Sequence changes in an antibody Fv designed against a Pantoea YmgB/AriR family protein

The target is a biofilm development regulator of the YmgB/AriR family from Pantoea.

Target sequence: MQQTLITSEYEMSAFLQAFDERYDDEKRVLSEAVVFLLARSGRASRKAILLYLIAELEGTQDVIRLNVLRSCLELVTRPADYTDN

Starting Fv, numbered sequentially along each chain: VH: QVHLVQSGAEVKKPGASVKVSCKASGYISSLYEIHWVRQAPGQRLEWMGWIIPALDDTRYSQKFQDRVTITRDTSASTAYMELSSLRSEDTAVYYCALAEIIRFSVVISIWGQGTMVTVSS VL: DIVMTQSPDSLAVSLGERATINCKSSQNLFYSSTNKNLLAWYQQKPGQPPKLLFYWASTRYSGVPDRFSGSGSGTDFTLTISSLQAEDVAVYYCHQELSSPYTFGGGTKVEIK

Modelled complex:
């Protein structure tokens, strides 16, 4: 995964557009993470997004949300040239 | 359980600086904030700033930003708050507090025991 | 700064009776990104640090007795102790977490009548 640094809503939109439309639930979670980090820190790095997702994973008991969070982690850590069919 | 243990009470003269430590022990989430909040005798709680230790990211109350520095030592699970140019009005109990990330918001949940700082000539 | 105003400043309540504490913010505390009111309640006993009771105005923190309840939205919030116990004698603070600086109310001292 290439280095990600998001500092605006435009960059957030571009980040999310890199993921296939089948990942709507994951995109919603990633969008929420980036919005939180932008509001809190003024920026959302790949490291910050990963730490946020792990913290959410540690704090959730909902199996459906757990599965979405694990999928989000996979999406954020995959190689930059990865493609789904 | 997470516990926050602060350094001991301090007596300072006007114009000096004080550095208070806050050591976290127990299980801690991968992303959390350490907040610093003070309480002068008989007064309300007053927020001073926070640090995200994992990111070394800080935010200060505008009232204190010229005099306060919040730092961390991740290897020791410890945060520090340094307040410079002390005045008698800075006499207070200084708390560190852990803020948890709960569903897209930050909630101060666990507080240290407090550190009394007395500024007198 | 968001000004947090509590009423009353002090409250004397008989054991087993209801205690009601009000908090008013100078700005709406509703955070549209999460649909939550970013208000918390803390209990502080003499010589002790604050303890969290409620966050998001009405969400009970782990270990808080059922006799406590939090309610309200926007700018008006209420902490209620349905049946006051001796151990509930404390100062209660509301706290906003919407915008820096994250301000506290002036406190409400609850005593046994």
């Amino acid at each position: 995964m290439q280095q990600t640094l998001i500092t605006s809503e435009y960059e957030m939109s571009a980040f999310l557009q890199a993921f296939d439309e089948r990942y709507d639930d994951e995109k919603r979670v990633l969008s929420e993470a980036v919005v939180f980090l932008l509001a809190r820190s003024g920026r959302a790095s790949r490291k910050a997004i990963l730490l946020y997702l792990i913290a959410e994973l540690e704090g959730t008991q909902d199996v459906i949300r757990l599965n979405v969070l694990r999928s989000c982690l996979e999406l954020v850590t995959r190689p930059a040239d990865y493609t789904d069919n | 359980q997470v516990h926050l243990v602060q350094s001991g009470a301090e007596v300072k003269k006007p114009g000096a600086s004080v550095k208070v430590s806050c050591k976290a022990s127990g299980y801690i989430s991968s992303l959390y904030e350490i907040h610093w909040v003070r309480q002068a005798p008989g007064q309300r709680l007053e927020w001073m700033g926070w640090i995200i230790p994992a990111l070394d990211d800080t935010r200060y109350s505008q009232k204190f930003q010229d005099r306060v520095t919040i730092t961390r030592d991740t290897s020791a699970s410890t945060a520090y708050m340094e307040l410079s140019s002390l005045r008698s009005e800075d006499t207070a109990v200084y708390y560190c507090a852990l803020a948890e990330i709960i569903r897209f918001s930050v909630v101060i949940s666990i507080w240290g025991q407090g550190t009394m700082v007395t500024v007198s000539s | 700064d968001i000004v947090m105003t509590q009423s009353p400043d002090s409250l004397a309540v008989s054991l087993g009776e209801r205690a009601t504490i009000n908090c008013k913010s100078s700005q709406n505390l509703f955070y549209s990104s999460t649909n939550k009111n970013l208000l918390a309640w803390y209990q502080q006993k003499p010589g002790q640090p604050p303890k969290l009771l409620f966050y998001w105005a009405s969400t009970r923190y782990s270990g808080v007795p059922d006799r406590f309840s939090g309610s309200g939205s926007g700018t008006d919030f209420t902490l209620t102790i349905s049946s006051l116990q001796a151990e509930d004698v404390a100062v209660y603070y509301c706290h906003q977490e919407l915008s820096s600086p994250y301000t506290f109310g002036g406190g409400t001292k609850v005593e046994i009548k």

Nothing here has been assayed; all structures and effects on binding are a model's predictions.

The first round combines VH Leu55Lys and Asp57Ser in CDR-H2. The leucine rests against target Lys47 and Ala48, and the aspartate hydrogen-bonds to target Ser41. For this pair, predicted binding is far lower, and the starting design remains the parent sequence. The variant cannot be placed reliably, but a lysine beside target Lys47 may trade packing for charge repulsion.

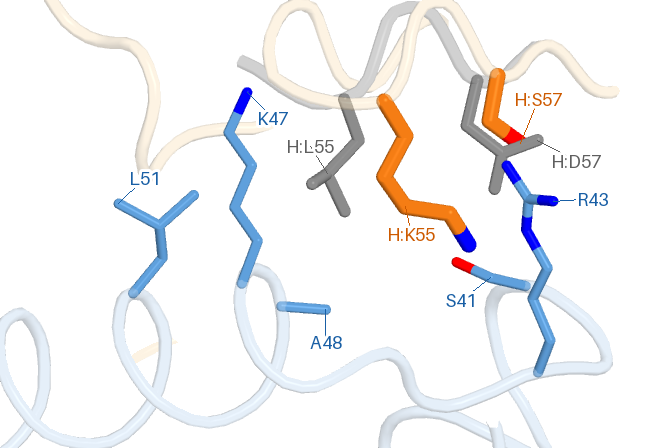
VH Leu55Lys and Asp57Ser overlaid on the parent pose near target Ser41, Lys47 and Ala48, with old side chains gray, new ones orange and target residues blue. Only one of the repeated predictions is pictured each time, with dashes for its possible hydrogen bonds; the description keeps to bonds found in a majority of the models.

Round 2 makes VH Leu31Ile, Asp57Glu and Phe104Ile. The old residues meet target Leu51 and Tyr52, Ser41, and Glu32 and Tyr52, respectively. In this variant, the modelled interaction is weakened. VH Glu57 keeps its hydrogen bond and VH Ile104 adds target Phe36, but VH Ile31 loses target Tyr52, one possible cause.

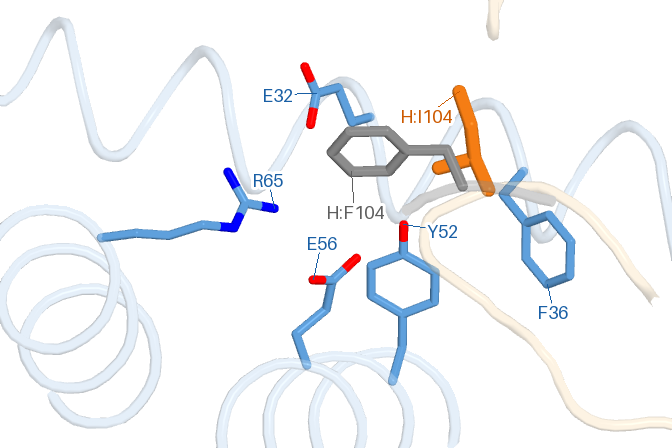
VH Phe104Ile with target Glu32, Phe36 and Tyr52.

Round 3 joins VH Ser30Lys to VH Leu31Ser and Phe104Gly, which replace two neighbors of target Tyr52. VH Ser30 hydrogen-bonds to the backbone of target Leu51 and Ala55 and lies against target Ile54. The computed verdict is detrimental. VH Lys30 only grazes target Leu51, VH Ser31 retains just that leucine, and the VH Gly104 backbone bonds to target Glu56. Lost packing and hydrogen bonds probably outweigh the new bond.

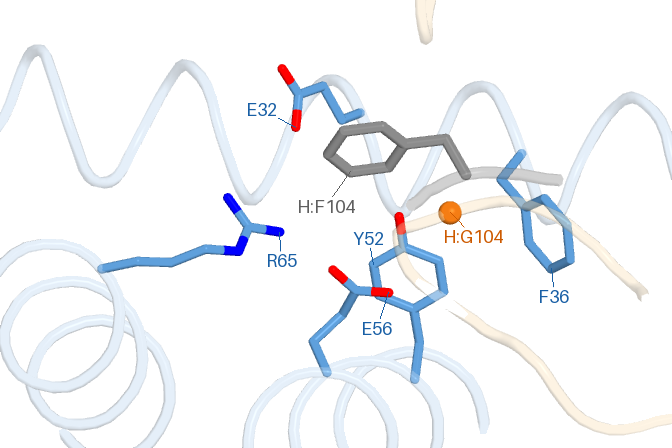
VH Phe104Gly with target Glu32, Tyr52 and Glu56.

In round 4, VH Ser30Thr and Leu55Phe enlarge that same serine and the leucine on target Lys47 and Ala48. Binding is predicted to be much lower. No dependable pose emerges, so crowding by either side chain is only a conjecture.

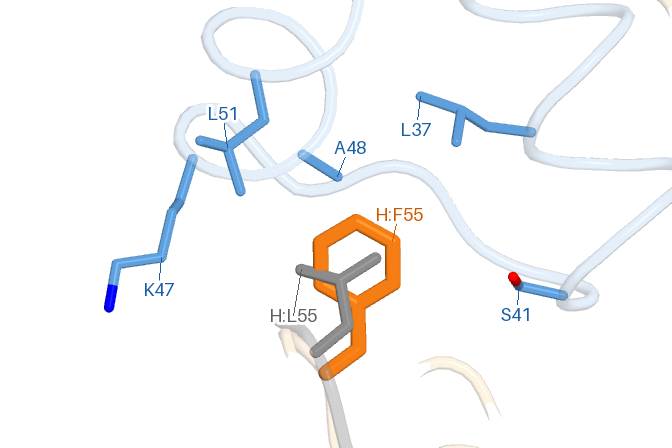
VH Leu55Phe with target Lys47, Ala48 and Leu51.

Round 5 makes VH Ser29Gly, Leu31Thr and Arg103Gly. The serine bonds to target Glu58, the leucine covers target Leu51 and Tyr52, and the arginine sits near the like-charged target Arg65. The predicted interaction is roughly preserved, and the changes are not kept. VH Thr31 bonds to the target Leu51 backbone and the CDR-H3 backbone to target Glu56, while VH Tyr27, position 29 and Ser30 lose hydrogen bonds. Gains and losses may cancel.

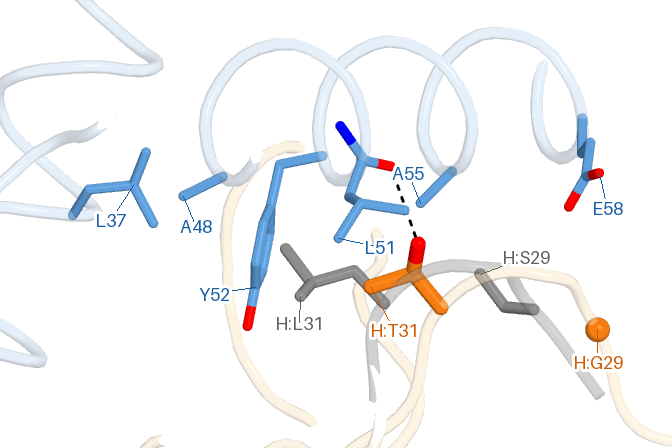
VH Leu31Thr and Ser29Gly with target Leu51, Tyr52 and Glu58.

Round 6, VL Tyr31Glu, replaces a CDR-L1 residue that brushes target Ala39. The model finds it inconsequential, and the parent sequence stands. The glutamate makes no lasting contact, suggesting a peripheral position.

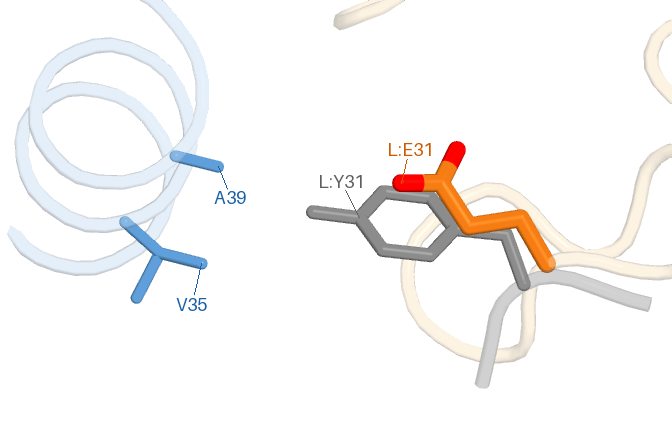
VL Tyr31Glu with target Val35 and Ala39.

Round 7 makes VH Tyr27Leu and Glu33Ile in CDR-H1, where the tyrosine hydrogen-bonds to target Glu58 and the glutamate forms a salt bridge with target Arg40. Computed binding is far lower. The pose is uncertain, but neither hydrocarbon side chain could supply those polar interactions, which may explain the drop.

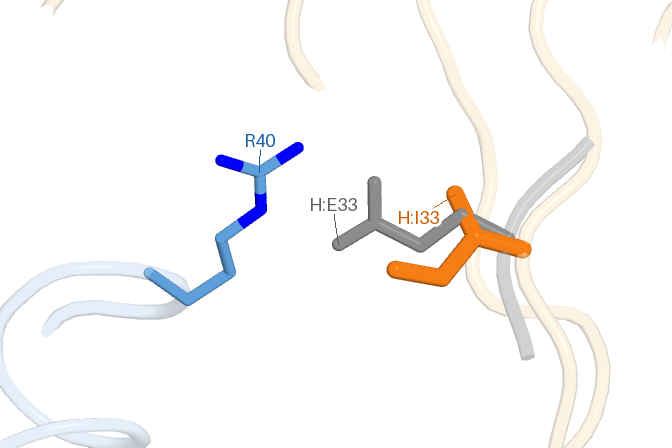
VH Glu33Ile overlaid on the parent pose beside target Arg40.

Round 8 combines VH Asp57Leu, VH Arg103Leu and VL Ser33Ala. The aspartate bonds to target Ser41, the arginine neighbors target Arg65, and the serine has no stable partner. The modelled interaction is greatly weakened. Without a trustworthy pose, the loss cannot be traced to any one change.

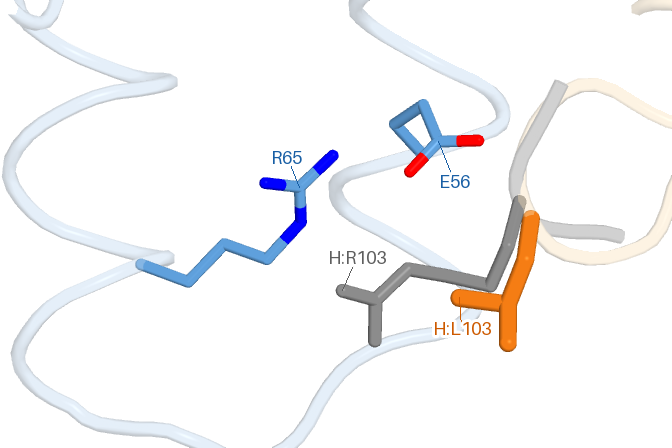
VH Arg103Leu with target Glu56 and Arg65.

Round 9 pairs VH Ile101Leu, at a CDR-H3 residue lying on target Phe36 and Tyr52, with VL Ser33Thr at the unengaged serine. The predicted effect is negligible, and neither is adopted. The threonine skims target Val35 and the leucine meets both rings, so either aliphatic isomer seems to suit this aromatic patch.

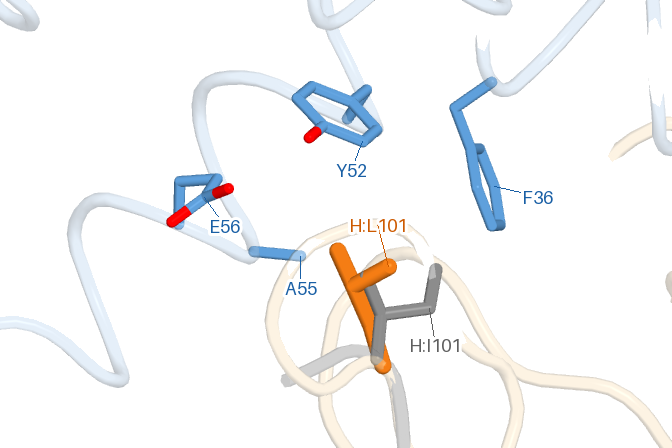
VH Ile101Leu with target Phe36 and Tyr52.

Round 10 makes VH Phe104Leu, VH Ser105Ala and VL Tyr102Leu. The phenylalanine contacts target Glu32 and Tyr52, the serine grazes target Phe36, and the CDR-L3 tyrosine hydrogen-bonds to target Arg40. Expected binding is lower. VH Leu104 exchanges target Tyr52 for Phe36, VH Ala105 disengages, and VL Leu102 hardly reaches the arginine. The missing tyrosine hydroxyl plausibly contributes.

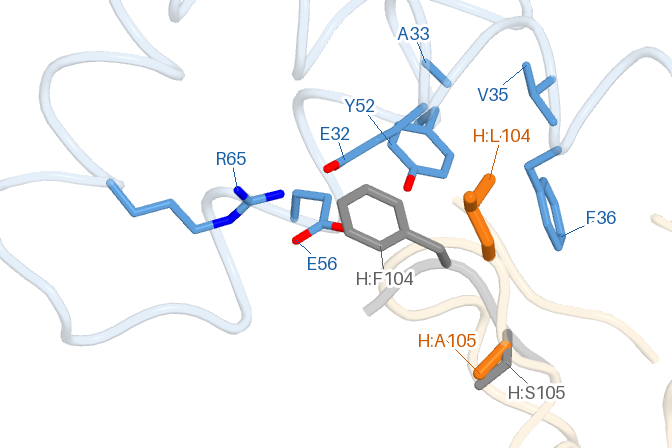
VH Phe104Leu and Ser105Ala with target Glu32, Phe36 and Tyr52.

In round 11, VH Glu33Asp shortens the salt-bridge partner of target Arg40. In this variant, the predicted interaction is sharply weakened. No reliable pose results. Because the charge is unchanged, the bridge probably depends on the extra methylene that gives glutamate its reach.

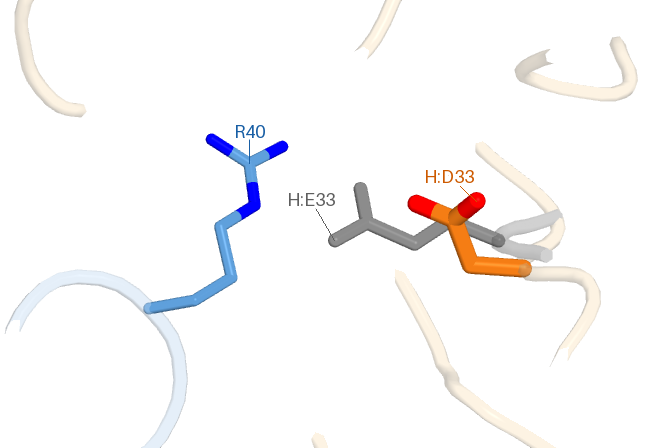
VH Glu33Asp overlaid on the parent pose beside target Arg40.

Round 12 combines VH Ala54Glu and VL Ser33Tyr. The alanine bonds through its backbone to target Lys47, while the serine lacks a steady contact. The computed verdict is beneficial, and this variant becomes the parent sequence. VH Glu54 keeps the backbone bond and leans on target Leu51, VL Tyr33 reaches target Val35, and VH Arg103 settles against target Glu56. Added packing likely helps, although neither change is isolated.

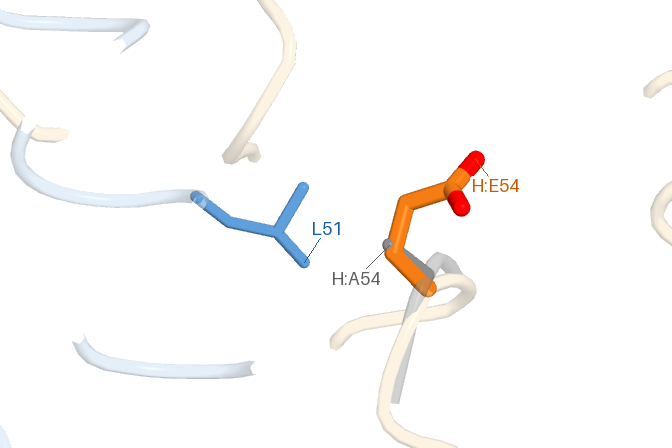
VH Ala54Glu with target Leu51.

Round 13 makes VH Ser30Thr, VH Arg103Glu and the reversion VL Tyr33Ser. The serine engages target Leu51, Ile54, Ala55 and Glu58, the arginine target Glu56 and Arg65, and the tyrosine target Val35. For these changes, predicted binding is lower. VH Thr30 loses the bond to target Glu58, and the other two positions lose steady contact. Removing the like charge near target Arg65 apparently does not compensate.

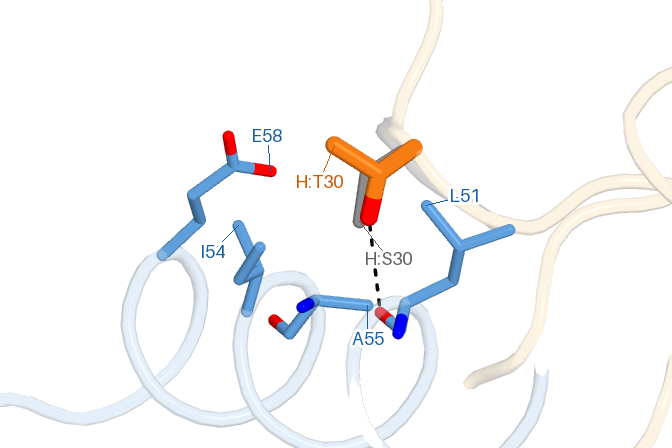
VH Ser30Thr with target Leu51, Ile54, Ala55 and Glu58.

Round 14, VH Val106Glu, alters a CDR-H3 residue nestled against target Phe36 and Arg40. The modelled interaction is severely weakened, with no credible pose. Although glutamate can pair with arginine, burying its charge against the phenyl ring is probably too costly.

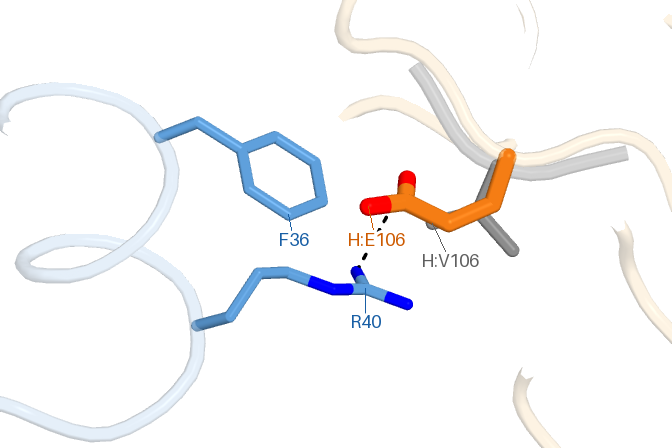
VH Val106Glu with target Phe36 and Arg40.

Round 15, VH Leu55Ala, trims a side chain now touching target Lys47, Ala48 and Leu51. The model judges it strongly detrimental and cannot settle on a pose. Together with the lysine and phenylalanine variants, which carried other changes, this suggests a hydrophobic site sized for leucine.

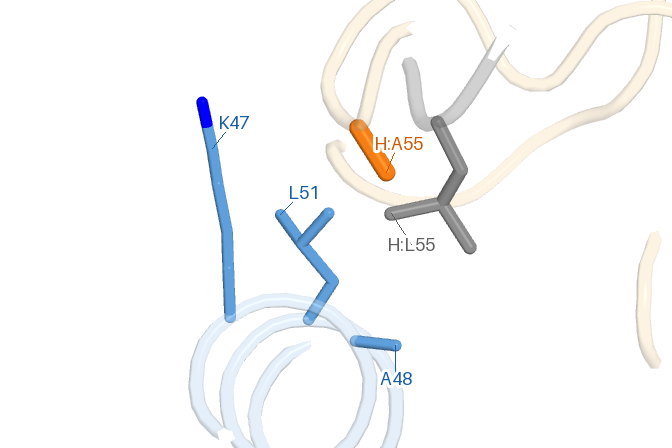
VH Leu55Ala with target Lys47, Ala48 and Leu51.

Round 16, VH Phe104Asn, replaces a ring that now lies against target Glu32 and Phe36. Predicted binding is higher, and the change enters the parent sequence. The asparagine keeps the target Phe36 contact, hydrogen-bonds to the target Glu32 backbone, and bonds through its own backbone to target Tyr52, which VH Ile101 also regains. Its amide may be the advantage, since the isoleucine, glycine and leucine tried earlier offer no side-chain hydrogen bond.

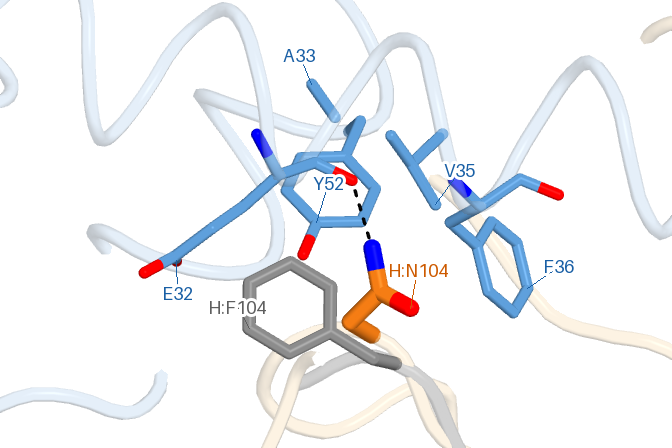
VH Phe104Asn with target Glu32, Phe36 and Tyr52.

Round 17 makes VH Ser30Ala, Ala99Gly and Glu100Ile. The serine bonds to target Leu51, Ala55 and Glu58 and touches target Ile54; the two CDR-H3 residues have no persistent target contact. The computed interaction is strengthened, and all three are kept. VH Ala30 fits against target Leu51, Ile54 and Ala55 and retains the backbone bond to target Glu58. A methyl group may suit this nonpolar helix face better than serine, threonine or lysine. VH Gly99 and Ile100 remain off the target, so contacts cannot explain any share they have.

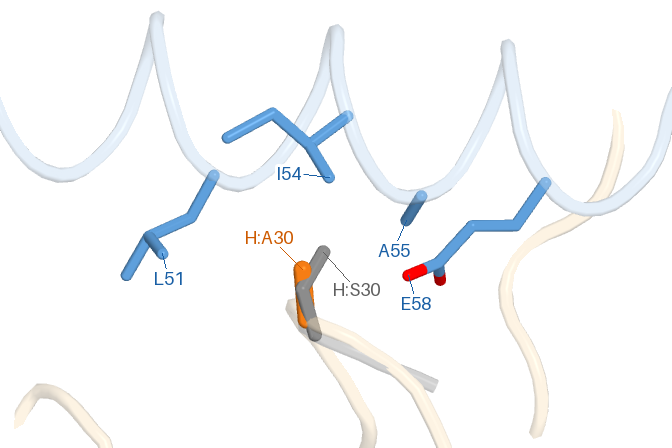
VH Ser30Ala with target Leu51, Ile54, Ala55 and Glu58.

This variant is the best overall and is predicted to bind far better than the start, with a confidently modelled interface. It carries VH Ser30Ala, Ala54Glu, Ala99Gly, Glu100Ile and Phe104Asn, plus VL Ser33Tyr.

Final Fv: VH: QVHLVQSGAEVKKPGASVKVSCKASGYISALYEIHWVRQAPGQRLEWMGWIIPELDDTRYSQKFQDRVTITRDTSASTAYMELSSLRSEDTAVYYCALGIIIRNSVVISIWGQGTMVTVSS VL: DIVMTQSPDSLAVSLGERATINCKSSQNLFYSYTNKNLLAWYQQKPGQPPKLLFYWASTRYSGVPDRFSGSGSGTDFTLTISSLQAEDVAVYYCHQELSSPYTFGGGTKVEIK

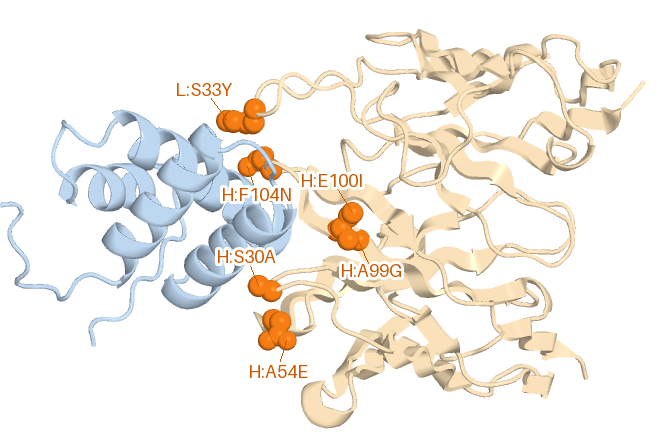
The final complex, with the target pale blue, the binder pale orange and side chains that differ from the start as orange spheres.

Against this target, the predictions favor closely fitted aliphatic side chains on the helices: VH Ala30, Leu31 and Leu55 along target Ala48 to Ala55, and VH Val106 with isoleucine or leucine at VH 101 around target Phe36. They also favor polar groups of suitable reach: VH Glu33 and VL Tyr102 for target Arg40, VH Asp57 for target Ser41 and Arg43, and VH Asn104 for the target Glu32 backbone. VH Glu54 and VL Tyr33 are supported as a pair, and VH Ala30 only alongside VH Gly99 and Ile100. The clearest changes to avoid, on these predictions, are shortening VH Glu33, trimming VH Leu55 and placing an acid at VH 106.